# Nanobody design against the ribonuclease P protein component

Target, the ribonuclease P protein component from the Bacteroidota/Chlorobiota group: MILRGKDNFTRIFSEARPVYGKQIDMRYIFFDDPAEGFKIAFIAGKKTGKAARRNRIKRLMREAYRLNRHNLEKSVAESGVGFHGALIARRSDTSYKTVEQDIIKLLDRAAKDPILAGAGQ

Starting nanobody, numbered sequentially along the chain: EVQLQASGGGLVQAGGSLRLSCAASRSLSSTVLAGWYRQAPGKQRELVASILGRSRTKYPDSVKGRFAISRDNAENTVYLQMNSLKPEDTAVYYCNTRTSGGAEFWGQGTQVTVSS

Here is the predicted structure of the unmutated complex.
Amino acid sequence: MILRGKDNFTRIFSEARPVYGKQIDMRYIFFDDPAEGFKIAFIAGKKTGKAARRNRIKRLMREAYRLNRHNLEKSVAESGVGFHGALIARRSDTSYKTVEQDIIKLLDRAAKDPILAGAGQ
Amino acid sequence: EVQLQASGGGLVQAGGSLRLSCAASRSLSSTVLAGWYRQAPGKQRELVASILGRSRTKYPDSVKGRFAISRDNAENTVYLQMNSLKPEDTAVYYCNTRTSGGAEFWGQGTQVTVSS
């Protein structure tokens, strides 16, 4: 499900820890209430290029996410928490293969976040 | 900054019960993980209960079945119910919370002493 709403974006950029890829960053928050759901956004700011290039990089990120989302979604579901995240492009002049390599690593790091293992792990 | 206040400790006879409370100075809504730890003199601090989200709990074998952690977001409080207490449970008990962003907060300890 797509993350929406100004308050949710403000929370992501003020409270979430960033995780950095080469060309794409990720920010995410876990919630104690699973009713917050699993939501993710794909962001390309105006500084990454004109509208067509921004739309292209967002499309590439969505496709890479769709193909590689299983482990993250499973880890979050098994933990019984809510999840809001964002994948954020720093540039738009890149190939799908490069985007996918970043996204695979970012999603793997989120799926393996120590907080999902619980205390003492 | 979140301040945690642990209370409810005291002296109790073996077989007795105590309920510890960990009151947060601010809302626990950003808190995804909470736990209770204990430290006896000369020993390392050990986990005795954790709760991830609202319901996923973990306990070491030494307290499983006797201790129960819970949280109440309306009261901004995390609880530890301790039943069938043993002299080996004597320790200072600490509560701990973590936000999704990795911020970690510790309460001051509360002494639990179990006499035989």
């Amino acid at each position: 499900m797509i993350l929406r709403g100004k308050d949710n974006f403000t929370r992501i950029f003020s409270e979430a820890r960033p995780v950095y890829g080469k060309q794409i960053d990720m920010r995410y928050i876990f919630f104690d209430d699973p009713a917050e759901g699993f939501k993710i956004a794909f962001i390309a700011g105006k500084k990454t290029g004109k509208a067509a290039r921004r739309n292209r990089i967002k499309r590439l990120m969505r496709e890479a996410y769709r193909l590689n989302r299983h482990n993250l979604e499973k880890s979050v579901a098994e933990s019984g928490v809510g999840f809001h995240g964002a994948l954020i492009a720093r540039r738009s002049d890149t190939s799908y293969k490069t985007v996918e390599q970043d996204i695979i690593k970012l999603l793997d790091r989120a799926a393996k976040d120590p907080i999902l293992a619980g205390a003492g792990q | 900054e979140v301040q945690l206040q642990a209370s409810g400790g005291g002296l109790v006879q073996a077989g007795g019960s105590l309920r510890l409370s960990c009151a947060a100075s601010r809302s626990l809504s950003s808190t995804v993980l909470a736990g209770w730890y204990r430290q006896a003199p000369g020993k390392q601090r050990e986990l005795v209960a954790s709760i991830l989200g609202r319901s996923r709990t973990k306990y070491p074998d030494s307290v499983k079945g006797r201790f129960a952690i819970s949280r109440d977001n309306a009261e901004n409080t995390v609880y530890l119910q301790m039943n069938s207490l043993k002299p080996e449970d004597t320790a200072v008990y600490y509560c701990n919370t973590r936000t999704s962003g990795g911020a970690e907060f510790w309460g001051q300890g509360t002494q639990v002493t179990v006499s035989s």

The structures and effects described here come from a structural model and are predictions, not measurements.

## Trial 1: L52T and R56N

For the L52T/R56N variant, predicted affinity falls sharply relative to the starting design. In the binder's CDR2, L52 lies against target S79, V81 and L116, while R56 rests on target S79 and hydrogen-bonds to the backbone of E78. Both replacements are shorter and may fail to reach these partners. The model cannot place the variant reliably, and both changes are dropped.

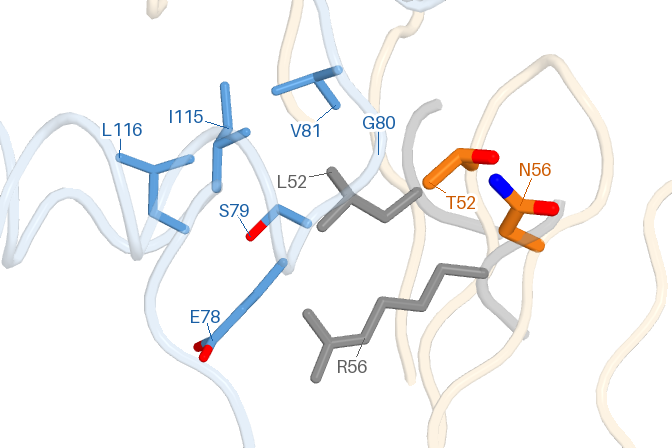
L52T and R56N near target E78, S79, V81 and L116, with old side chains gray, new ones orange and target residues blue. Dashes in these pictures mark polar contacts in a single prediction; the text goes by what most predictions agree on, which may be fewer bonds.

## Trial 2: S29T, S50K and G101F

Together, S29T, S50K and G101F are predicted to disfavor binding. Binder S50 in CDR2 sits against target A119, where a long, charged lysine may be hard to fit. Binder S29 only grazes target D32, as G101 does target E15 and R17. With no dependable structure for the variant, the cause stays open, and the starting design stands.

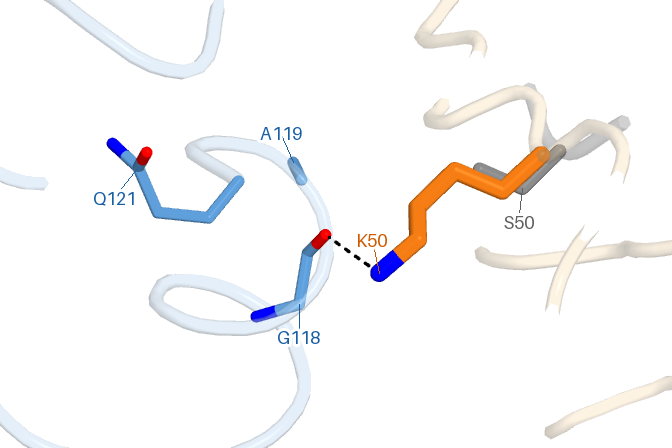
S50K near target G118, A119 and Q121.

## Trial 3: S100L and G101A

The predicted call on S100L with G101A is greatly reduced binding. In CDR3, binder S100 touches target I29 and F30 and hydrogen-bonds to the F30 backbone. Leucine has no hydroxyl to offer that strand, and alanine may stiffen the loop. These are inferences, since the variant has no clear binding position, and neither change is kept.

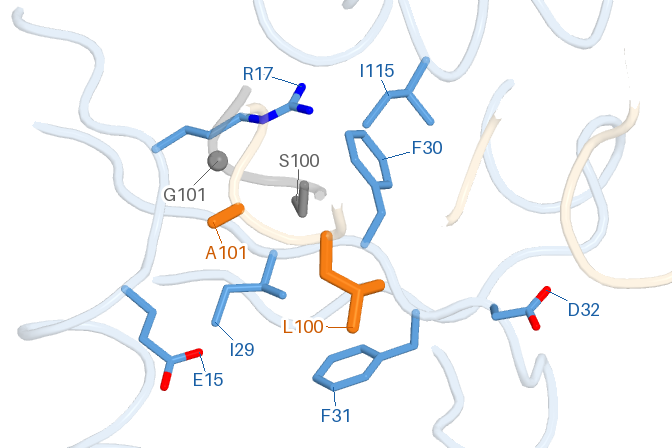
S100L and G101A near target E15, R17, I29 and F30.

## Trial 4: S29N and S50V

S29N with S50V likely makes a poorer binder than the starting design. Binder N29 brushes target D32 just as the serine does. V50 gives up the serine's contact with target A119 and only skims G118, suggesting that a branched side chain fits this spot less well. Binder V32 gains contact with target F31, but the variant is set aside.

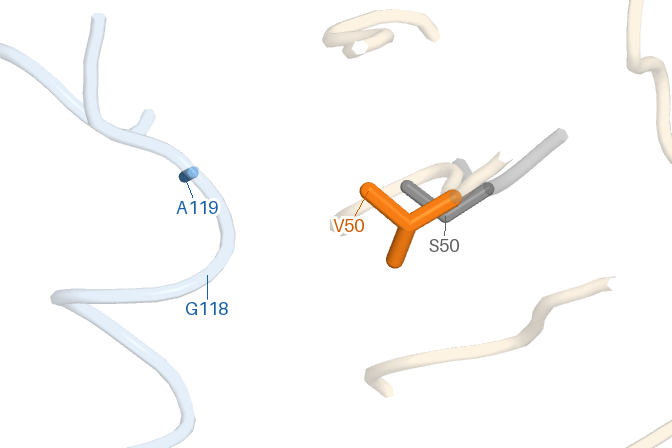
S50V near target G118 and A119.

## Trial 5: L52N, R54I and R98S

With L52N, R54I and R98S, predicted affinity falls steeply. Isoleucine cannot replace binder R54's salt bridges to target D32 and D33, and asparagine puts an amide beside the nonpolar target V81 and L116. Binder R98 has no stable contact to lose. The new complex is too uncertain to separate these effects, and all three changes are dropped.

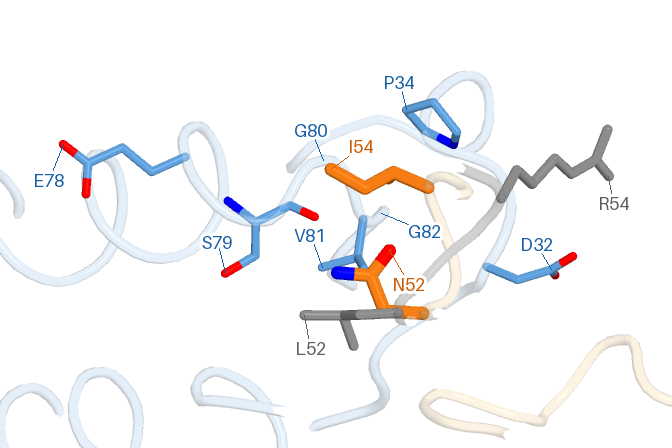
R54I and L52N near target D32, S79 and V81, with the variant laid onto the earlier design's pose.

## Trial 6: L52T, T99D and A103R

The combination of L52T, T99D and A103R is predicted to favor binding, and becomes the best design so far. Binder T52 trades the leucine's contacts with target S79, V81 and L116 for one with I115. D99 grazes target I115, as the threonine does, and R103 lands near the similarly charged target R17, which does not explain a gain.

Elsewhere, binder Y37 now hydrogen-bonds to the target's G120 backbone, binder R98 meets target P114, and binder V32 meets target F31, although S100 loses its bond to target F30. A better seating of the target's C-terminal tail may account for the result. Since L52T is tolerated here, R56N looks the likelier problem in trial 1.

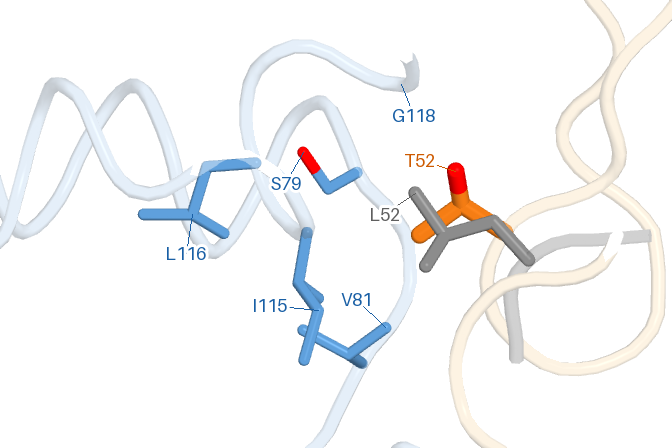
L52T near target S79, V81, I115 and L116.

## Trial 7: S50A and E104Y

For S50A with E104Y, the prediction is much weaker binding. In the best design so far, binder S50 hydrogen-bonds to the backbone of target G118, and alanine lacks the hydroxyl for this. Binder E104 has no lasting target contact. The lost bond is a plausible cause, but the model finds no convincing complex, and the pair is not kept.

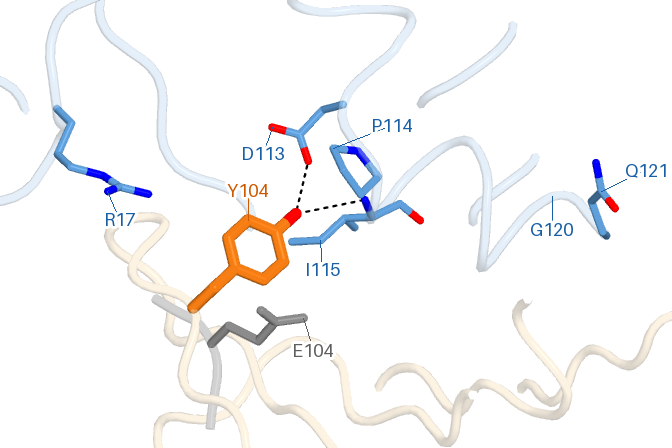
E104Y near target R17, D113, P114 and I115.

## Trial 8: G102Q and E104R

G102Q with E104R likely gives a far poorer binder than the best design so far. Binder G102 lightly touches target R17 and E104 makes no regular contact, so the existing contacts do not explain the drop. Extra positive charge in CDR3 might be unwelcome near target R17, but the variant's placement is unreliable. Both changes are discarded.

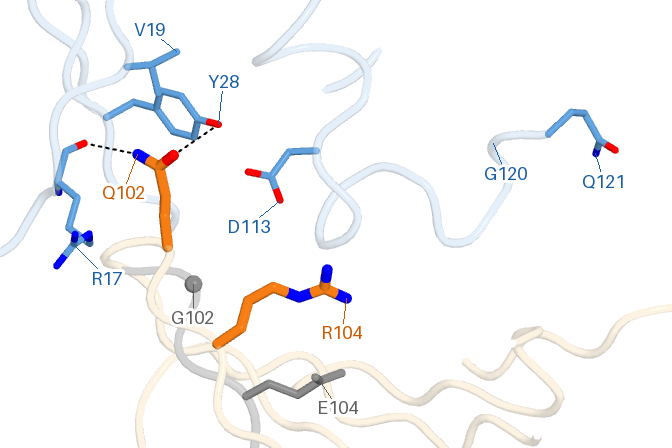
G102Q and E104R near target R17, Y28 and D113.

## Trial 9: L33A and R103N

For the L33A/R103N variant, predicted affinity falls, and the trial 6 design stays. Binder L33 in CDR1 nestles against target I115, G118 and A119, whereas alanine only just reaches I115. Binder Y37, S50 and K58 also lose their hydrogen bonds to the target's tail, suggesting that the leucine helps hold it in place. N103 replaces a like-charge pairing with a hydrogen bond to target R17, which is apparently too little to compensate.

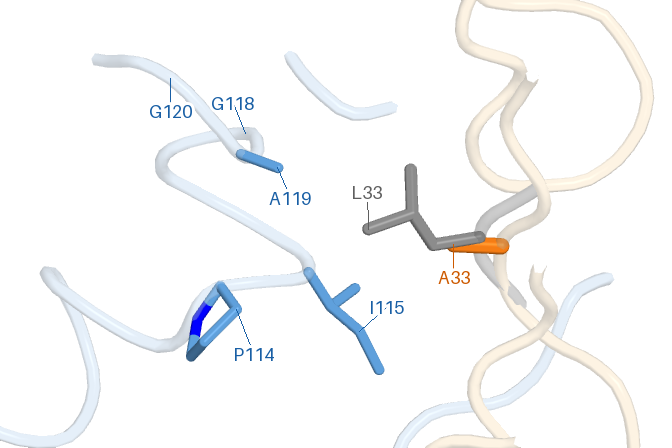
L33A near target I115, G118 and A119.

## Trial 10: R54N and K58W

R54N and K58W together are expected to strongly disfavor binding. Asparagine removes the charge that binder R54 pairs with target D32 and D33. Tryptophan replaces the flexible K58, which hydrogen-bonds to the target's A117 backbone, with a rigid ring. Either could matter, as the variant settles into no clear position, and neither is carried forward.

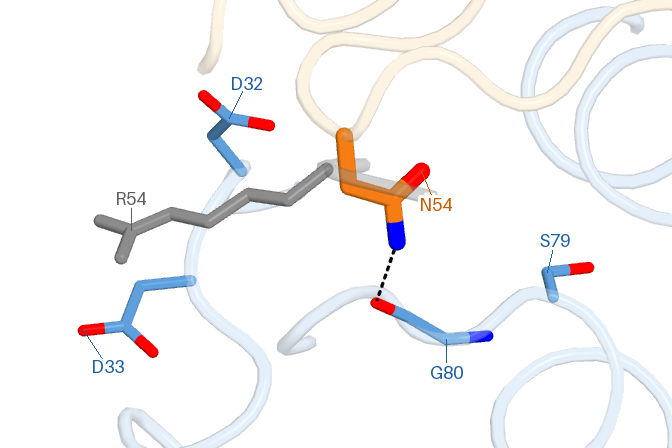
R54N near target D32 and D33.

## Trial 11: R98Y and G101W

The predicted call on R98Y with G101W is enhanced binding, and this becomes the best design so far. Binder Y98 keeps the arginine's contacts with target P114 and I115 and adds G120. Where glycine hardly meets the target, W101 spreads across target M1, L3, E15, A16 and I29. Binder S100 regains its bond to the target's F30 backbone, while L33 loses touch with target A119. Both rings plausibly help by burying more surface, though their shares are unknown.

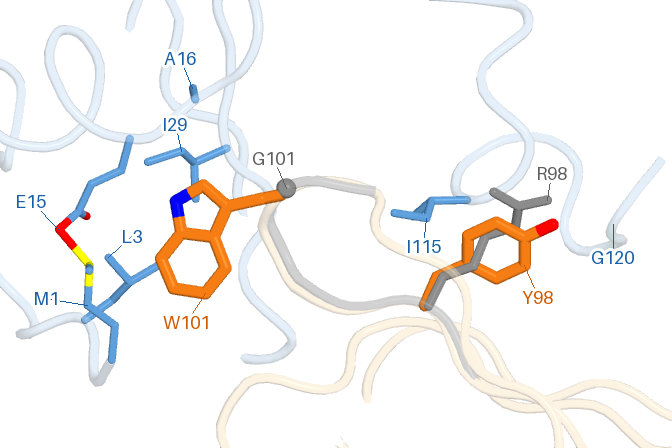
G101W and R98Y near target M1, L3, E15, I29, I115 and G120.

## Trial 12: T31S, T52H and G53F

T31S, T52H and G53F likely make a much poorer binder. Binder T31 skims target D32, T52 skims target S79, V81, I115 and G118, and G53 skims target D32, G80 and V81. Two new rings side by side may crowd CDR2 against this surface, though there is no trustworthy structure to show it. The trial 11 design stays.

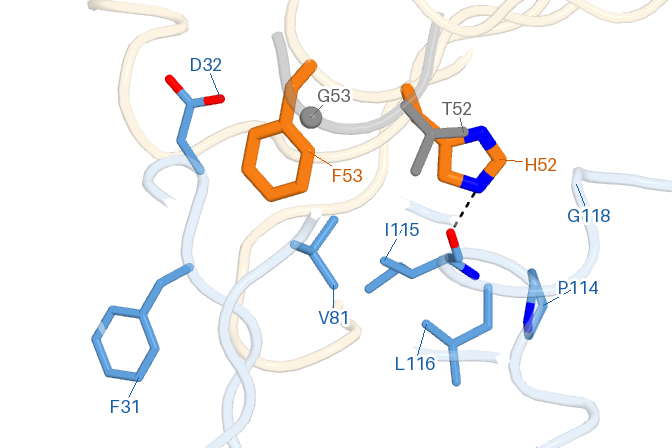
T52H and G53F near target D32, V81, I115 and G118.

## Trial 13: S50N and Y98N

With S50N and Y98N, predicted affinity drops a long way, so neither is kept. Binder N50 touches target A119 but lacks the serine's hydrogen bond to G118. N98 retains only target I115, giving up P114 and G120. Binder L33 also loses target G118, and Y37 loses its bond to target G120. Both changes appear to loosen the hold on the tail.

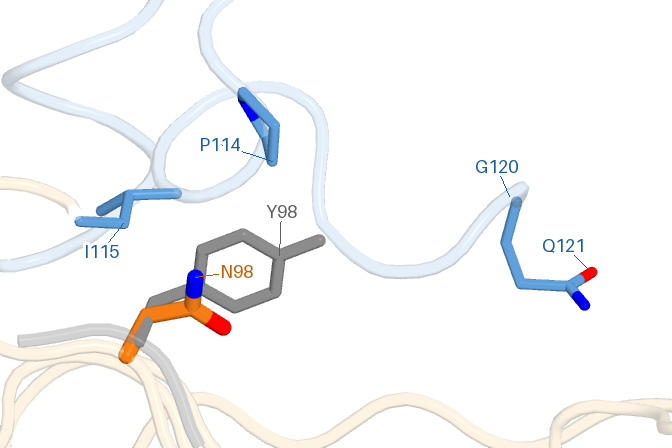
Y98N near target P114, I115 and G120.

## Trial 14: R54K and G102D

R54K with G102D is predicted to favor binding, giving a new best design so far. The changed residues' contacts do not explain why. Binder K54 loses the arginine's salt bridge to target D33 and only brushes D32, while D102 sits near the similarly charged target D113. Binder W101 also loses target A16. One possible benefit is a new hydrogen bond from binder R56 to the target's L116 backbone. The salt bridge at position 54 appears dispensable here.

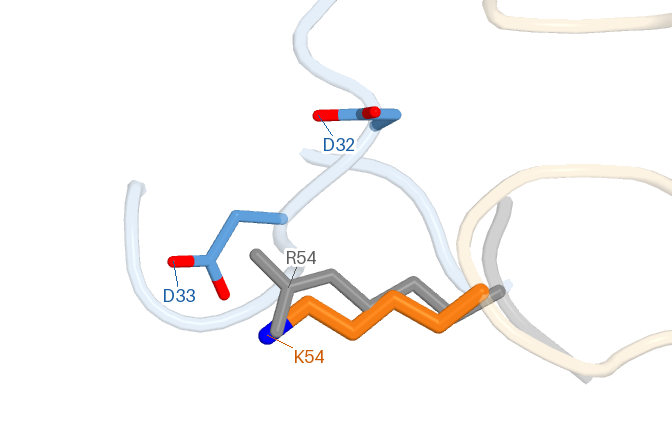
R54K near target D32 and D33.

## Trial 15: V32I and Y98H

For V32I with Y98H, the model predicts greatly reduced binding, and both are dropped. Binder I32 keeps the valine's contacts with target F30, F31, D32 and I115 and adds V81. The smaller H98 holds target P114 and I115 but no longer reaches G120. Binder R71 also loses its salt bridge to target D32. Isoleucine may nudge the partners out of alignment, or histidine may cover the tail too poorly.

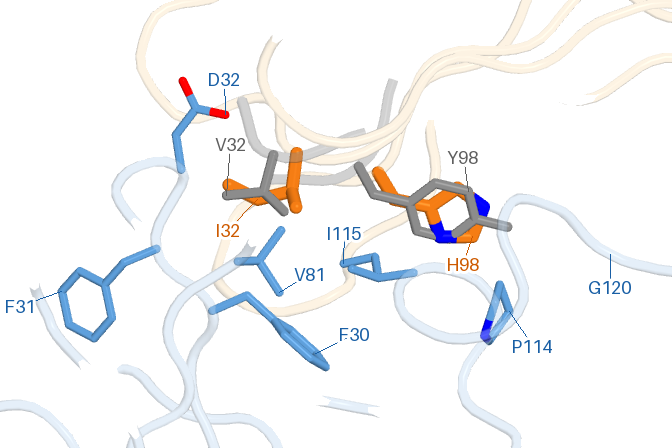
V32I and Y98H near target F30, D32, V81, P114, I115 and G120.

## Trial 16: G53N, R56Y and W101F

G53N, R56Y and W101F likely yield a far poorer binder than the best design so far, which stays. Tyrosine is unlikely to reproduce binder R56's bond to the target's L116 backbone. Phenylalanine lacks the ring NH with which W101 can hydrogen-bond to target E15, and asparagine adds bulk close to target D32, G80 and V81. The modelled complex is too doubtful to rank these explanations.

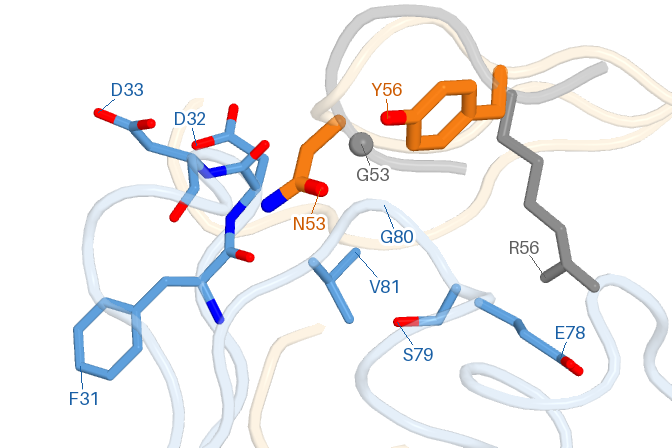
R56Y and G53N near target D32, S79, G80 and V81, with the variant laid onto the earlier design's pose.

## Trial 17: V32I, L33N and R56T

For the V32I/L33N/R56T variant, predicted affinity falls sharply, and no change is kept. Asparagine puts a polar group where binder L33 covers target I115, G118 and A119. Threonine is probably too short to reach target S79 and L116 as R56 does, and isoleucine adds bulk beside target F30. The model cannot dock the variant with any certainty.

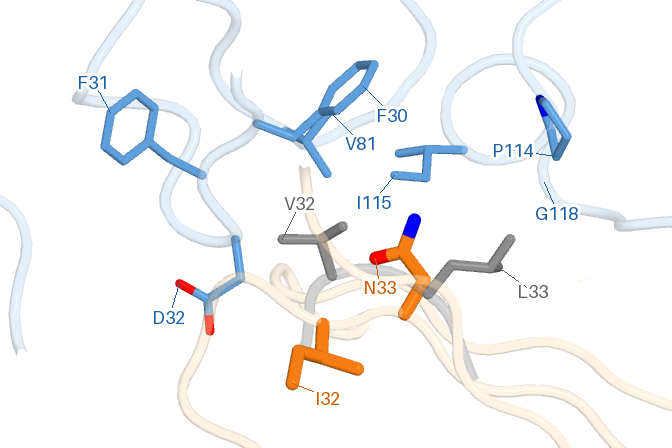
V32I and L33N near target F30, I115 and G118, with the variant laid onto the earlier design's pose.

## Trial 18: S29G, L33N and T52P

S29G, L33N and T52P together are predicted to strongly disfavor binding, and are dropped. L33N again removes the binder's nonpolar cover for target I115. Binder S29 only grazes target D32, and T52 makes light contacts around target V81 and I115, but glycine and proline could alter their loops' shapes. No reliable complex emerges to confirm this.

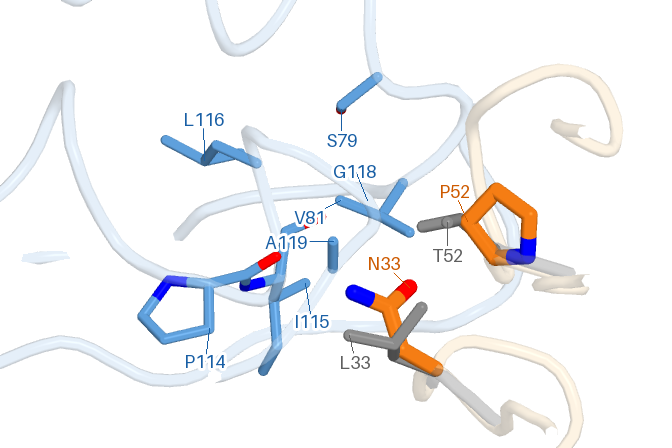
L33N and T52P near target V81, I115, G118 and A119, with the variant laid onto the earlier design's pose.

## The best design and what the target wants

The best design overall comes from trial 14 and carries L52T, R54K, R98Y, T99D, G101W, G102D and A103R. Its interface is modelled with confidence, and it is predicted to bind far better than the starting design.

Final sequence: EVQLQASGGGLVQAGGSLRLSCAASRSLSSTVLAGWYRQAPGKQRELVASITGKSRTKYPDSVKGRFAISRDNAENTVYLQMNSLKPEDTAVYYCNTYDSWDREFWGQGTQVTVSS

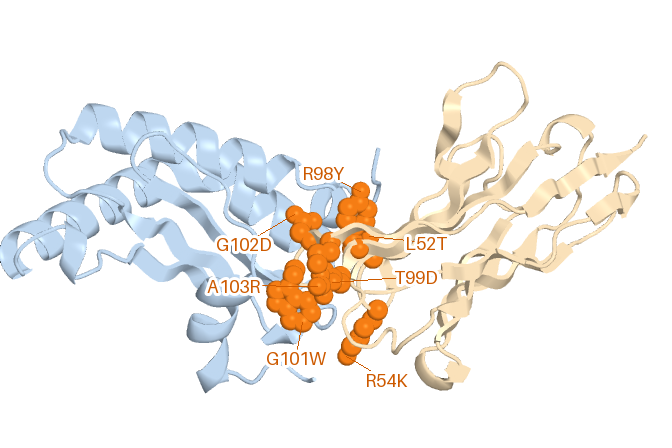
The final complex, with the target pale blue, the binder pale orange and side chains that differ from the start as orange spheres.

Every trial combines changes, so preferences at single positions are inferences. The predictions favor a binder that holds the target's C-terminal stretch from P114 to G120. Binder L33, L47 and Y98 supply broad, largely nonpolar surfaces there. Binder Y37, S50, R56 and K58 hydrogen-bond to the backbone of target G120, G118, L116 and A117 respectively, which calls for hydroxyls at the first two positions and long donors at the others.

Along the target's I29 to D32, the predictions favor a compact valine at binder position 32, a serine at 100 bonding to the F30 backbone, and R71 paired with D32. Tryptophan at binder position 101 covers target I29 and hydrogen-bonds to E15.

The predictions argue against small or polar replacements for binder L33, smaller side chains in place of Y98, replacing S50 or R56, and adding bulk at positions 52 and 53. Charge matching alone is a poor guide, since the favored design gives up the salt bridges at binder position 54 and tolerates D102 beside target D113.